User: The target is an mRNA interferase from Eubacteriales.

Target sequence: MSMIPVNRKFLRGDIYYANLEPHLGSEQGGIRPVVVVQNNTANCYSPNLIVAPVTSNTAKKPDHQAHVLVDSNRAFLQPSMILAESVQTISKGRLIRPMGRLSIPELIRLNYALLYQLDLNEWVWRKEAYERYLRYHC

Starting binder: PLNFTDEQVEAAAAGLVDALIANGVDPFNPAHRQRAREGMTALFKALGMTDEDETQKWRIKIAYFDEVDRRRQ

Computed backbone of the complex, before any changes:
Amino acid sequence: MSMIPVNRKFLRGDIYYANLEPHLGSEQGGIRPVVVVQNNTANCYSPNLIVAPVTSNTAKKPDHQAHVLVDSNRAFLQPSMILAESVQTISKGRLIRPMGRLSIPELIRLNYALLYQLDLNEWVWRKEAYERYLRYHC
Amino acid sequence: PLNFTDEQVEAAAAGLVDALIANGVDPFNPAHRQRAREGMTALFKALGMTDEDETQKWRIKIAYFDEVDRRRQ
Repeated sequence: MSMIPVNRKFLRGDIYYANLEPHLGSEQGGIRPVVVVQNNTANCYSPNLIVAPVTSNTAKKPDHQAHVLVDSNRAFLQPSMILAESVQTISKGRLIRPMGRLSIPELIRLNYALLYQLDLNEWVWRKEAYERYLRYHC
Repeated sequence: PLNFTDEQVEAAAAGLVDALIANGVDPFNPAHRQRAREGMTALFKALGMTDEDETQKWRIKIAYFDEVDRRRQ
């Protein structure tokens, strides 16, 4: 049963309880929190969200740079971990209820995890790397 | 893996809130957060939950927050 208001404004950094079933293989599935990481223009106009799922298993690869440990956010009663390597697009229809939002420091750490996982510093933020990529792959 | 009904999830969450209050833990007080966490961990252990039960754990955690919010009114 969805508790999402019809005219809900979705913002980057918002946390939702979502149903990620069905899933395939090693995709993150089940009912779990997700964090919106999509830009706010798309959040407004798209029927979909790009999200990062959250796990309660904080012992699994805790040193991985794509994992964001969250210990003091009131949306997660217990220590939890955001999995930036598992970022995925979901329908807004998968959302069950809002759970709050990340603090600014938490969102900043998630931004760095996403930059790492998507290799954006190498391919987008550094002019030399980007120009080298175009020469090498074109 | 365990599969709780909605009634079982709600009962587990309400029971935890009752137990915390009975032990002087205020779910809304940040200074009591560690005690609330320990209570939730103990609940999961008493229910026999493991890493395979992550969905059921999240269902109970969200029901816990709903129950805490309901009681604040």

All structures and effects on binding here are computed predictions, presumably reasonable guesses, and none is measured.

How does the binder swap I62->M compare with the starting design in affinity?

Advisor: It is predicted to outperform the start by far, and becomes the reference, the best design so far. In the binder's third helix, I62 lies against target Y17, R97 and M99, while methionine keeps only Y17 and R97. A flexible, unbranched chain may fit better here, though the contacts don't explain the gain.

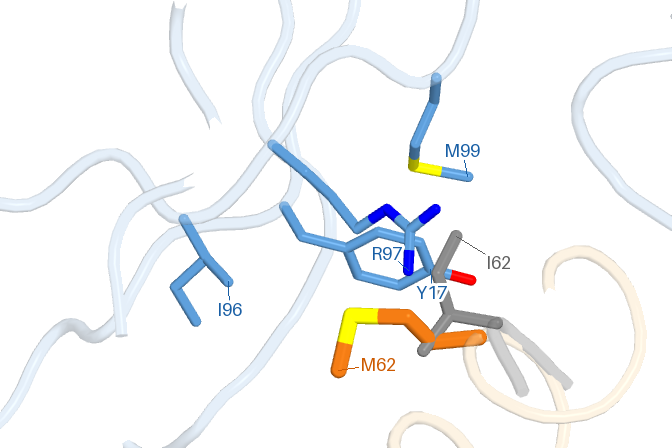
I62->M near target Y17, R97 and M99, with the old side chain gray, the new one orange and target residues blue. Throughout, dashed lines are the polar contacts of just the one model drawn; the text counts only contacts that most of the models share.

User: Does K61->Q, next door, damage binding?

Advisor: No, predicted binding improves greatly, and this becomes the reference. Lysine hydrogen-bonds to target Q78. Glutamine keeps that bond, adds others to target Y17 and the backbone of A75 and L77, and nestles against F76 and L77. Its amide both donates and accepts hydrogen bonds, which probably suits this loop's exposed backbone.

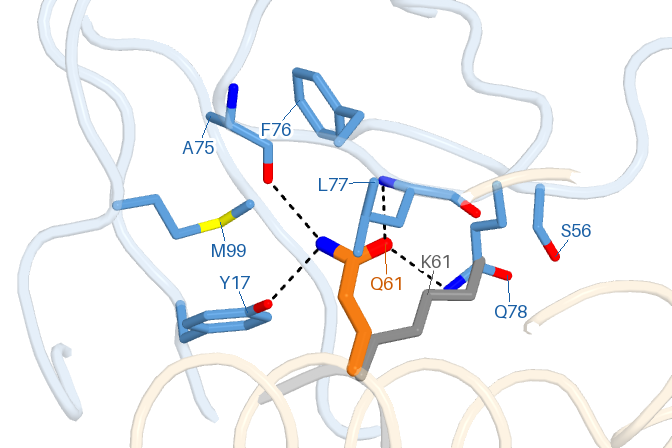
K61->Q beside target Y17 and A75 to Q78.

User: How does D51->N fare against the reference?

Advisor: About equally in the predictions, so D51 stays. This binder loop residue still touches target N57, although its backbone hydrogen bond to it disappears. The negative charge seems dispensable.

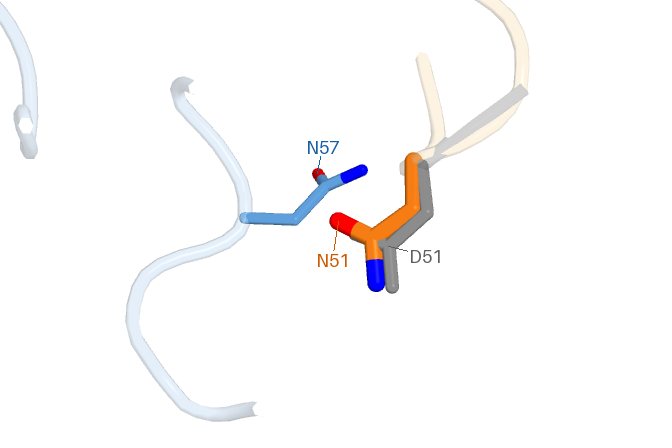
D51->N beside target N57.

User: What do M40->W and D66->Y together do to the bound state?

Advisor: The modelled complex is strongly destabilised, and both are dropped. In the second helix, tryptophan keeps methionine's contact with target L77 and adds a hydrogen bond to Q78. In the third, tyrosine rests against target M3 and R97 but forfeits aspartate's salt bridge to R97. Either the lost charge pair or the added bulk could be responsible.

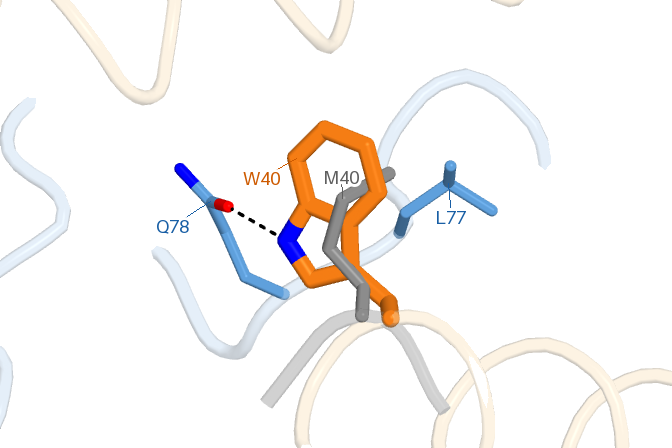
M40->W near target L77 and Q78.

User: How does going back with M62->I compare in affinity?

Advisor: Predicted affinity falls short of the reference. Methionine reaches target Y17 and R97, isoleucine only Y17, and binder D51, T55 and K57 lose hydrogen bonds. The branched chain may seat the helix less well, so M62 stays.

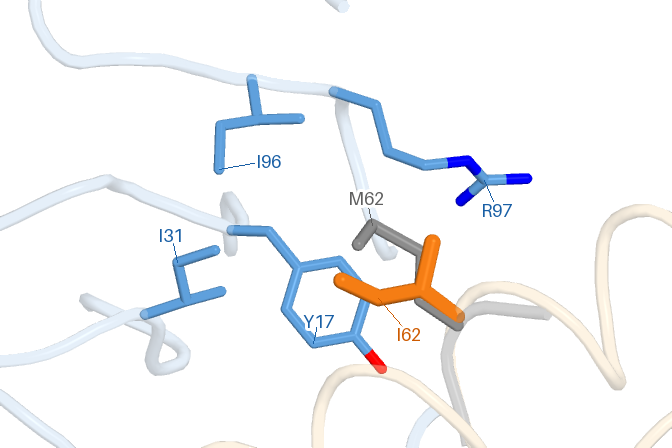
M62->I near target Y17 and R97.

User: Does combining W58->M with M62->D damage binding?

Advisor: Yes, predicted binding suffers badly, and the binder has no reliable placement. In the reference, W58 of the third helix fills a site lined by target Y17, R32, P33, V54, S56, F76 and Q78. Removing that ring while putting a charge in M62's place against target Y17 plausibly undermines the core, though the effects can't be separated.

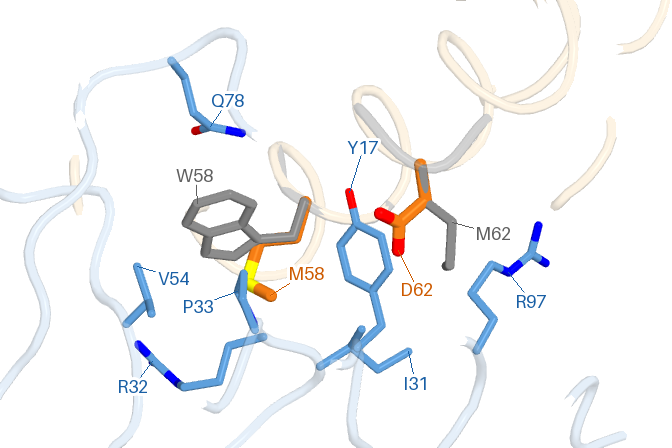
W58->M and M62->D, laid onto the earlier design's pose, near target Y17, P33, V54 and R97.

User: How does W58->E fare on its own?

Advisor: Far worse, by prediction. Glutamate hydrogen-bonds to target Y17 and Q78 and touches P33, but loses tryptophan's contact with R32, V54, S56 and F76. Those polar bonds apparently can't repay the loss of a broad ring and the cost of burying a charge.

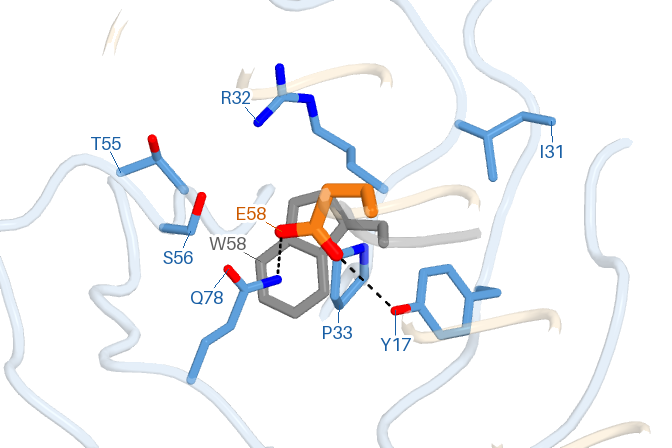
W58->E among target Y17, R32, P33 and Q78.

User: What is the impact of F44->L on the bound state?

Advisor: It is essentially unaltered in the prediction, so F44 stays. Phenylalanine leans from the second helix onto target Q78, which leucine only grazes. That contact seems to contribute little.

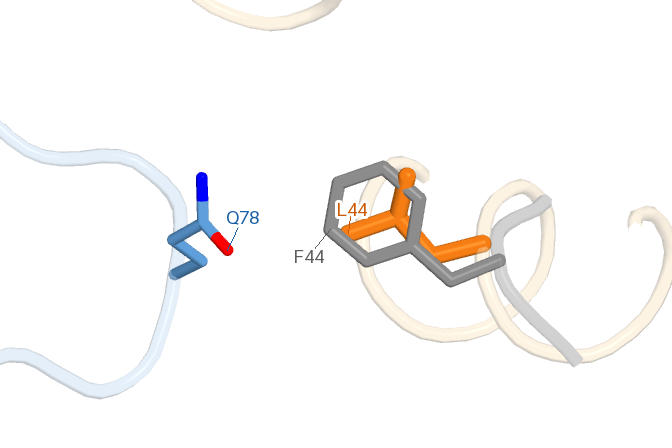
F44->L beside target Q78.

User: How does a design with R33->H and Y64->L compare in affinity?

Advisor: It is predicted to outperform the reference, and replaces it. In the second helix, arginine bonds to the backbone of target S72 and touches R74. Histidine lies against both and bonds to the backbone of N73 and F76. In the third helix, leucine gives up most of tyrosine's contact with target L77. The compact histidine may suit this target loop, but neither swap can be credited alone.

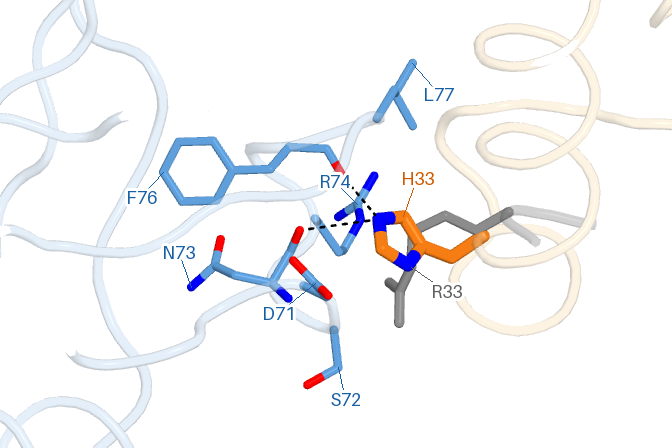
R33->H beside target S72, N73, R74 and F76.

User: Do W58->K and M62->Y together damage binding?

Advisor: They do; predicted binding suffers severely, and both are discarded. No dependable arrangement of the complex emerges, so the new contacts are unknown. Lysine would bring a positive charge near target R32 in place of tryptophan's ring, and tyrosine may be too bulky for methionine's spot against target Y17, R97 and M99. Either could be the cause.

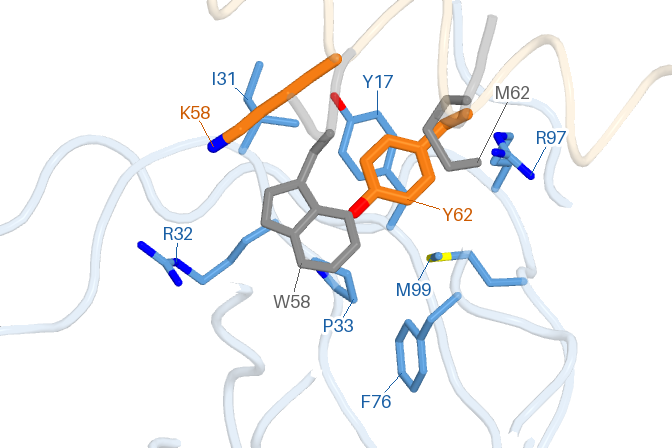
W58->K and M62->Y near target Y17, R32, P33, R97 and M99.

User: How does the reversal H33->R fare against the reference?

Advisor: About equally, by prediction, and H33 stays. Arginine touches only target S72, losing histidine's backbone bonds, while binder T55 regains a bond to the backbone of target I31. Histidine therefore seems inessential to the earlier gain.

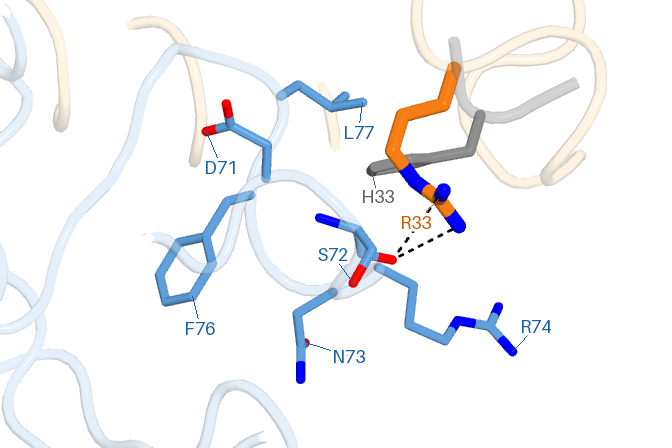
H33->R beside target S72, N73, R74 and F76.

User: How would you characterise the impact of R37->K with L64->Y on the bound state?

Advisor: The computed bound state is about as stable as before, so neither is kept. In the second helix, arginine forms a salt bridge with target D71 and rests on L77. Lysine keeps the L77 contact but bonds to D71's backbone instead. Tyrosine at binder position 64 again leans on target L77, which leucine only brushes. Both positions may be tolerant, or the two effects may cancel.

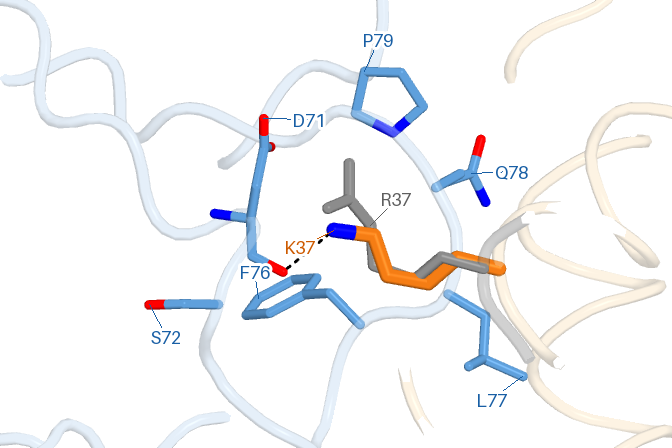
R37->K near target D71 and L77.

User: How does a design with E54->D and W58->Y compare in affinity?

Advisor: It is predicted to match the reference closely, and the reference stands. In the third helix, aspartate preserves glutamate's salt bridge to target R32 and its hydrogen bonds to T55 and S56. Tyrosine loses tryptophan's contact with target Y17, R32 and V54, but still lies against P33, S56, F76 and Q78, and adds hydrogen bonds to S80 and the backbone of T55 and S56. Keeping both an acid and an aromatic ring probably preserves what matters.

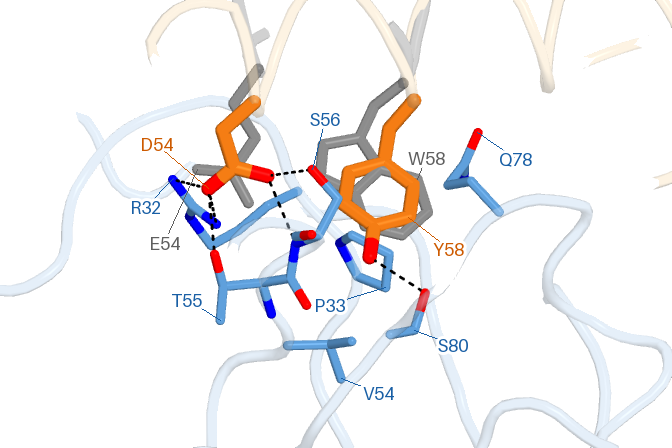
W58->Y and E54->D among target R32, P33, T55, S56, Q78 and S80.

User: Does W58->E damage binding in the current reference, with H33 and L64 present?

Advisor: It does; predicted binding again suffers heavily. Glutamate bonds to target Y17 and Q78 and touches Y17 and P33, but leaves R32, V54, S56 and F76 uncovered. Binder Q61 also loses its hold on target A75 and F76, suggesting that the ring helps position its neighbours.

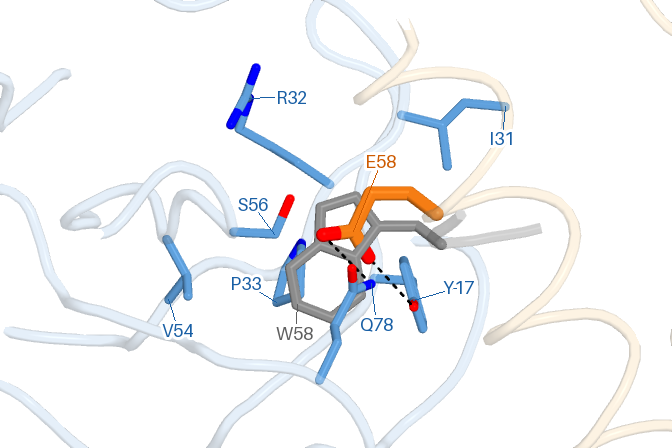
W58->E among target Y17, R32, P33, V54, S56 and Q78.

User: How does Q61->W fare?

Advisor: Far worse in the predictions, so Q61 stays. Tryptophan lies against target A75, F76, L77 and M99 and keeps the bond to A75's backbone, but loses glutamine's bonds to Q78 and the backbone of L77. Binder F65 also comes away from target L77. This spot seems to favor a slim amide over a larger hydrophobic surface.

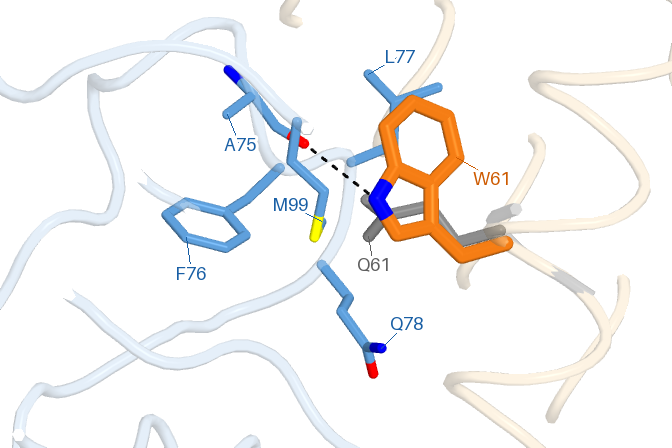
Q61->W beside target A75 to Q78 and M99.

User: What do K57->L and D69->E do to the bound state?

Advisor: The modelled complex is destabilised, and both third-helix swaps are dropped. Leucine settles against target S56 and Q78, which lysine hardly reaches, while binder W58 loses contact with Q78. Aspartate grazes target R97, and glutamate makes no lasting contact. Leucine may disturb the tryptophan beside it, but neither swap is isolated.

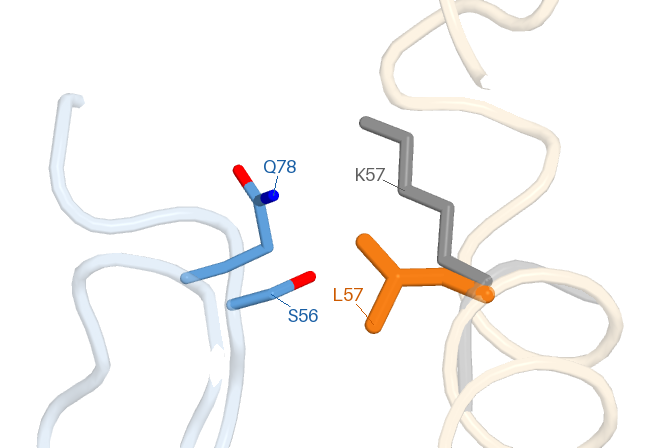
K57->L near target S56 and Q78.

User: How does W58->M alone compare in affinity?

Advisor: Its predicted affinity falls far short of the reference. Methionine touches target P33, T55 and S56 and bonds to Y17 through its backbone, but misses R32, V54, F76 and Q78. Being hydrophobic is apparently not enough here, and the site seems to need a flat ring.

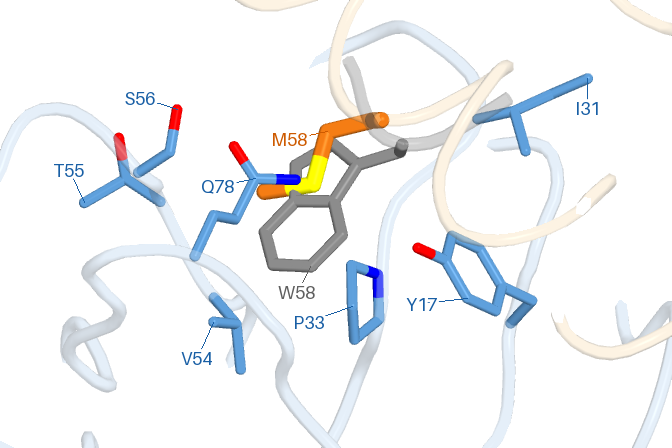
W58->M among target Y17, P33, V54, T55, S56 and Q78.

User: Does E54->L damage binding?

Advisor: Yes, predicted binding suffers greatly, so E54 stays. Glutamate pairs with target R32 and hydrogen-bonds to T55 and S56. Leucine can do neither, and only skims target T55, S56 and N57. Since the design carrying aspartate held up, the carboxylate is probably what this polar patch needs.

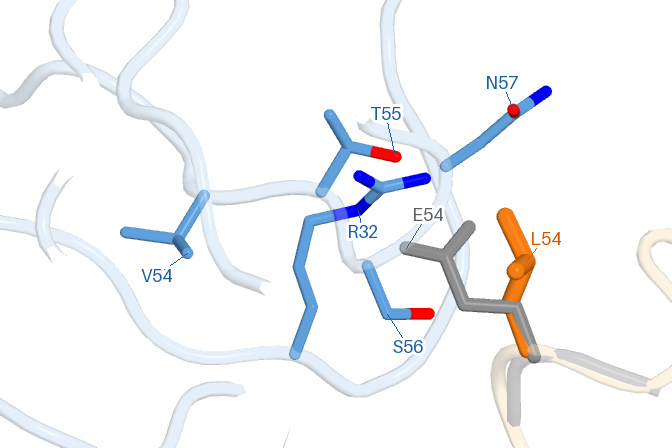
E54->L near target R32, T55, S56 and N57.

User: How does F28->N fare?

Advisor: About equally, by prediction, and F28 stays. This binder loop residue bonds to target R74 through its backbone, whereas the asparagine version scarcely reaches R74. Neither the ring nor that bond seems important.

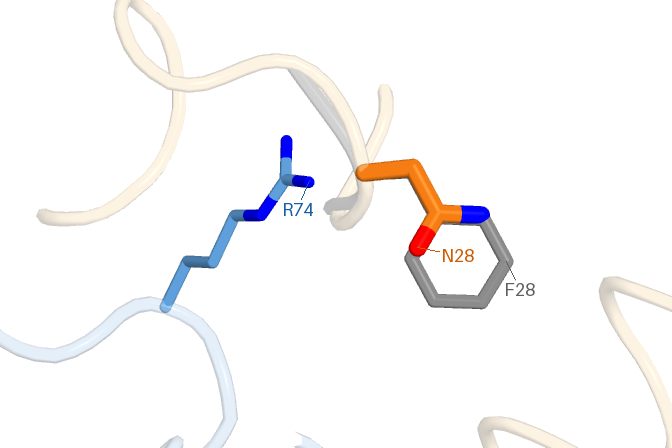
F28->N beside target R74.

User: Which design is best overall, and what does this target want from a binder?

Advisor: The best carries I62->M, K61->Q, R33->H and Y64->L. It is predicted to bind far better than the start, with a confidently modelled interface.

Final binder: PLNFTDEQVEAAAAGLVDALIANGVDPFNPAHHQRAREGMTALFKALGMTDEDETQKWRIQMALFDEVDRRRQ

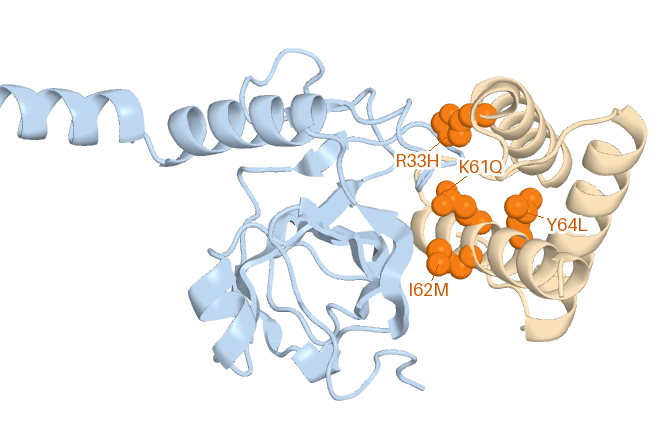
The whole final complex, with the target pale blue, the binder pale orange and the side chains that differ from the start as orange spheres.

The predictions favor an interface carried by the binder's third helix. Position 58 wants an aromatic ring against target P33, S56, F76 and Q78: tryptophan, or tyrosine as tried alongside D54. Position 54 wants an acid to pair with target R32 and bond to T55 and S56. Glutamine at 61 suits the target loop from A75 to Q78, and methionine at 62 is preferred over isoleucine against target Y17 and R97. Keeping D66's salt bridge to target R97 looks prudent, though it was never changed alone.

Binder positions 28, 33, 44 and 51 appear more forgiving, and perhaps 37 and 64 too. The predictions argue against a charged or non-aromatic residue at 58, a hydrophobic one in place of the acid at 54, and lysine or a bulky ring at 61.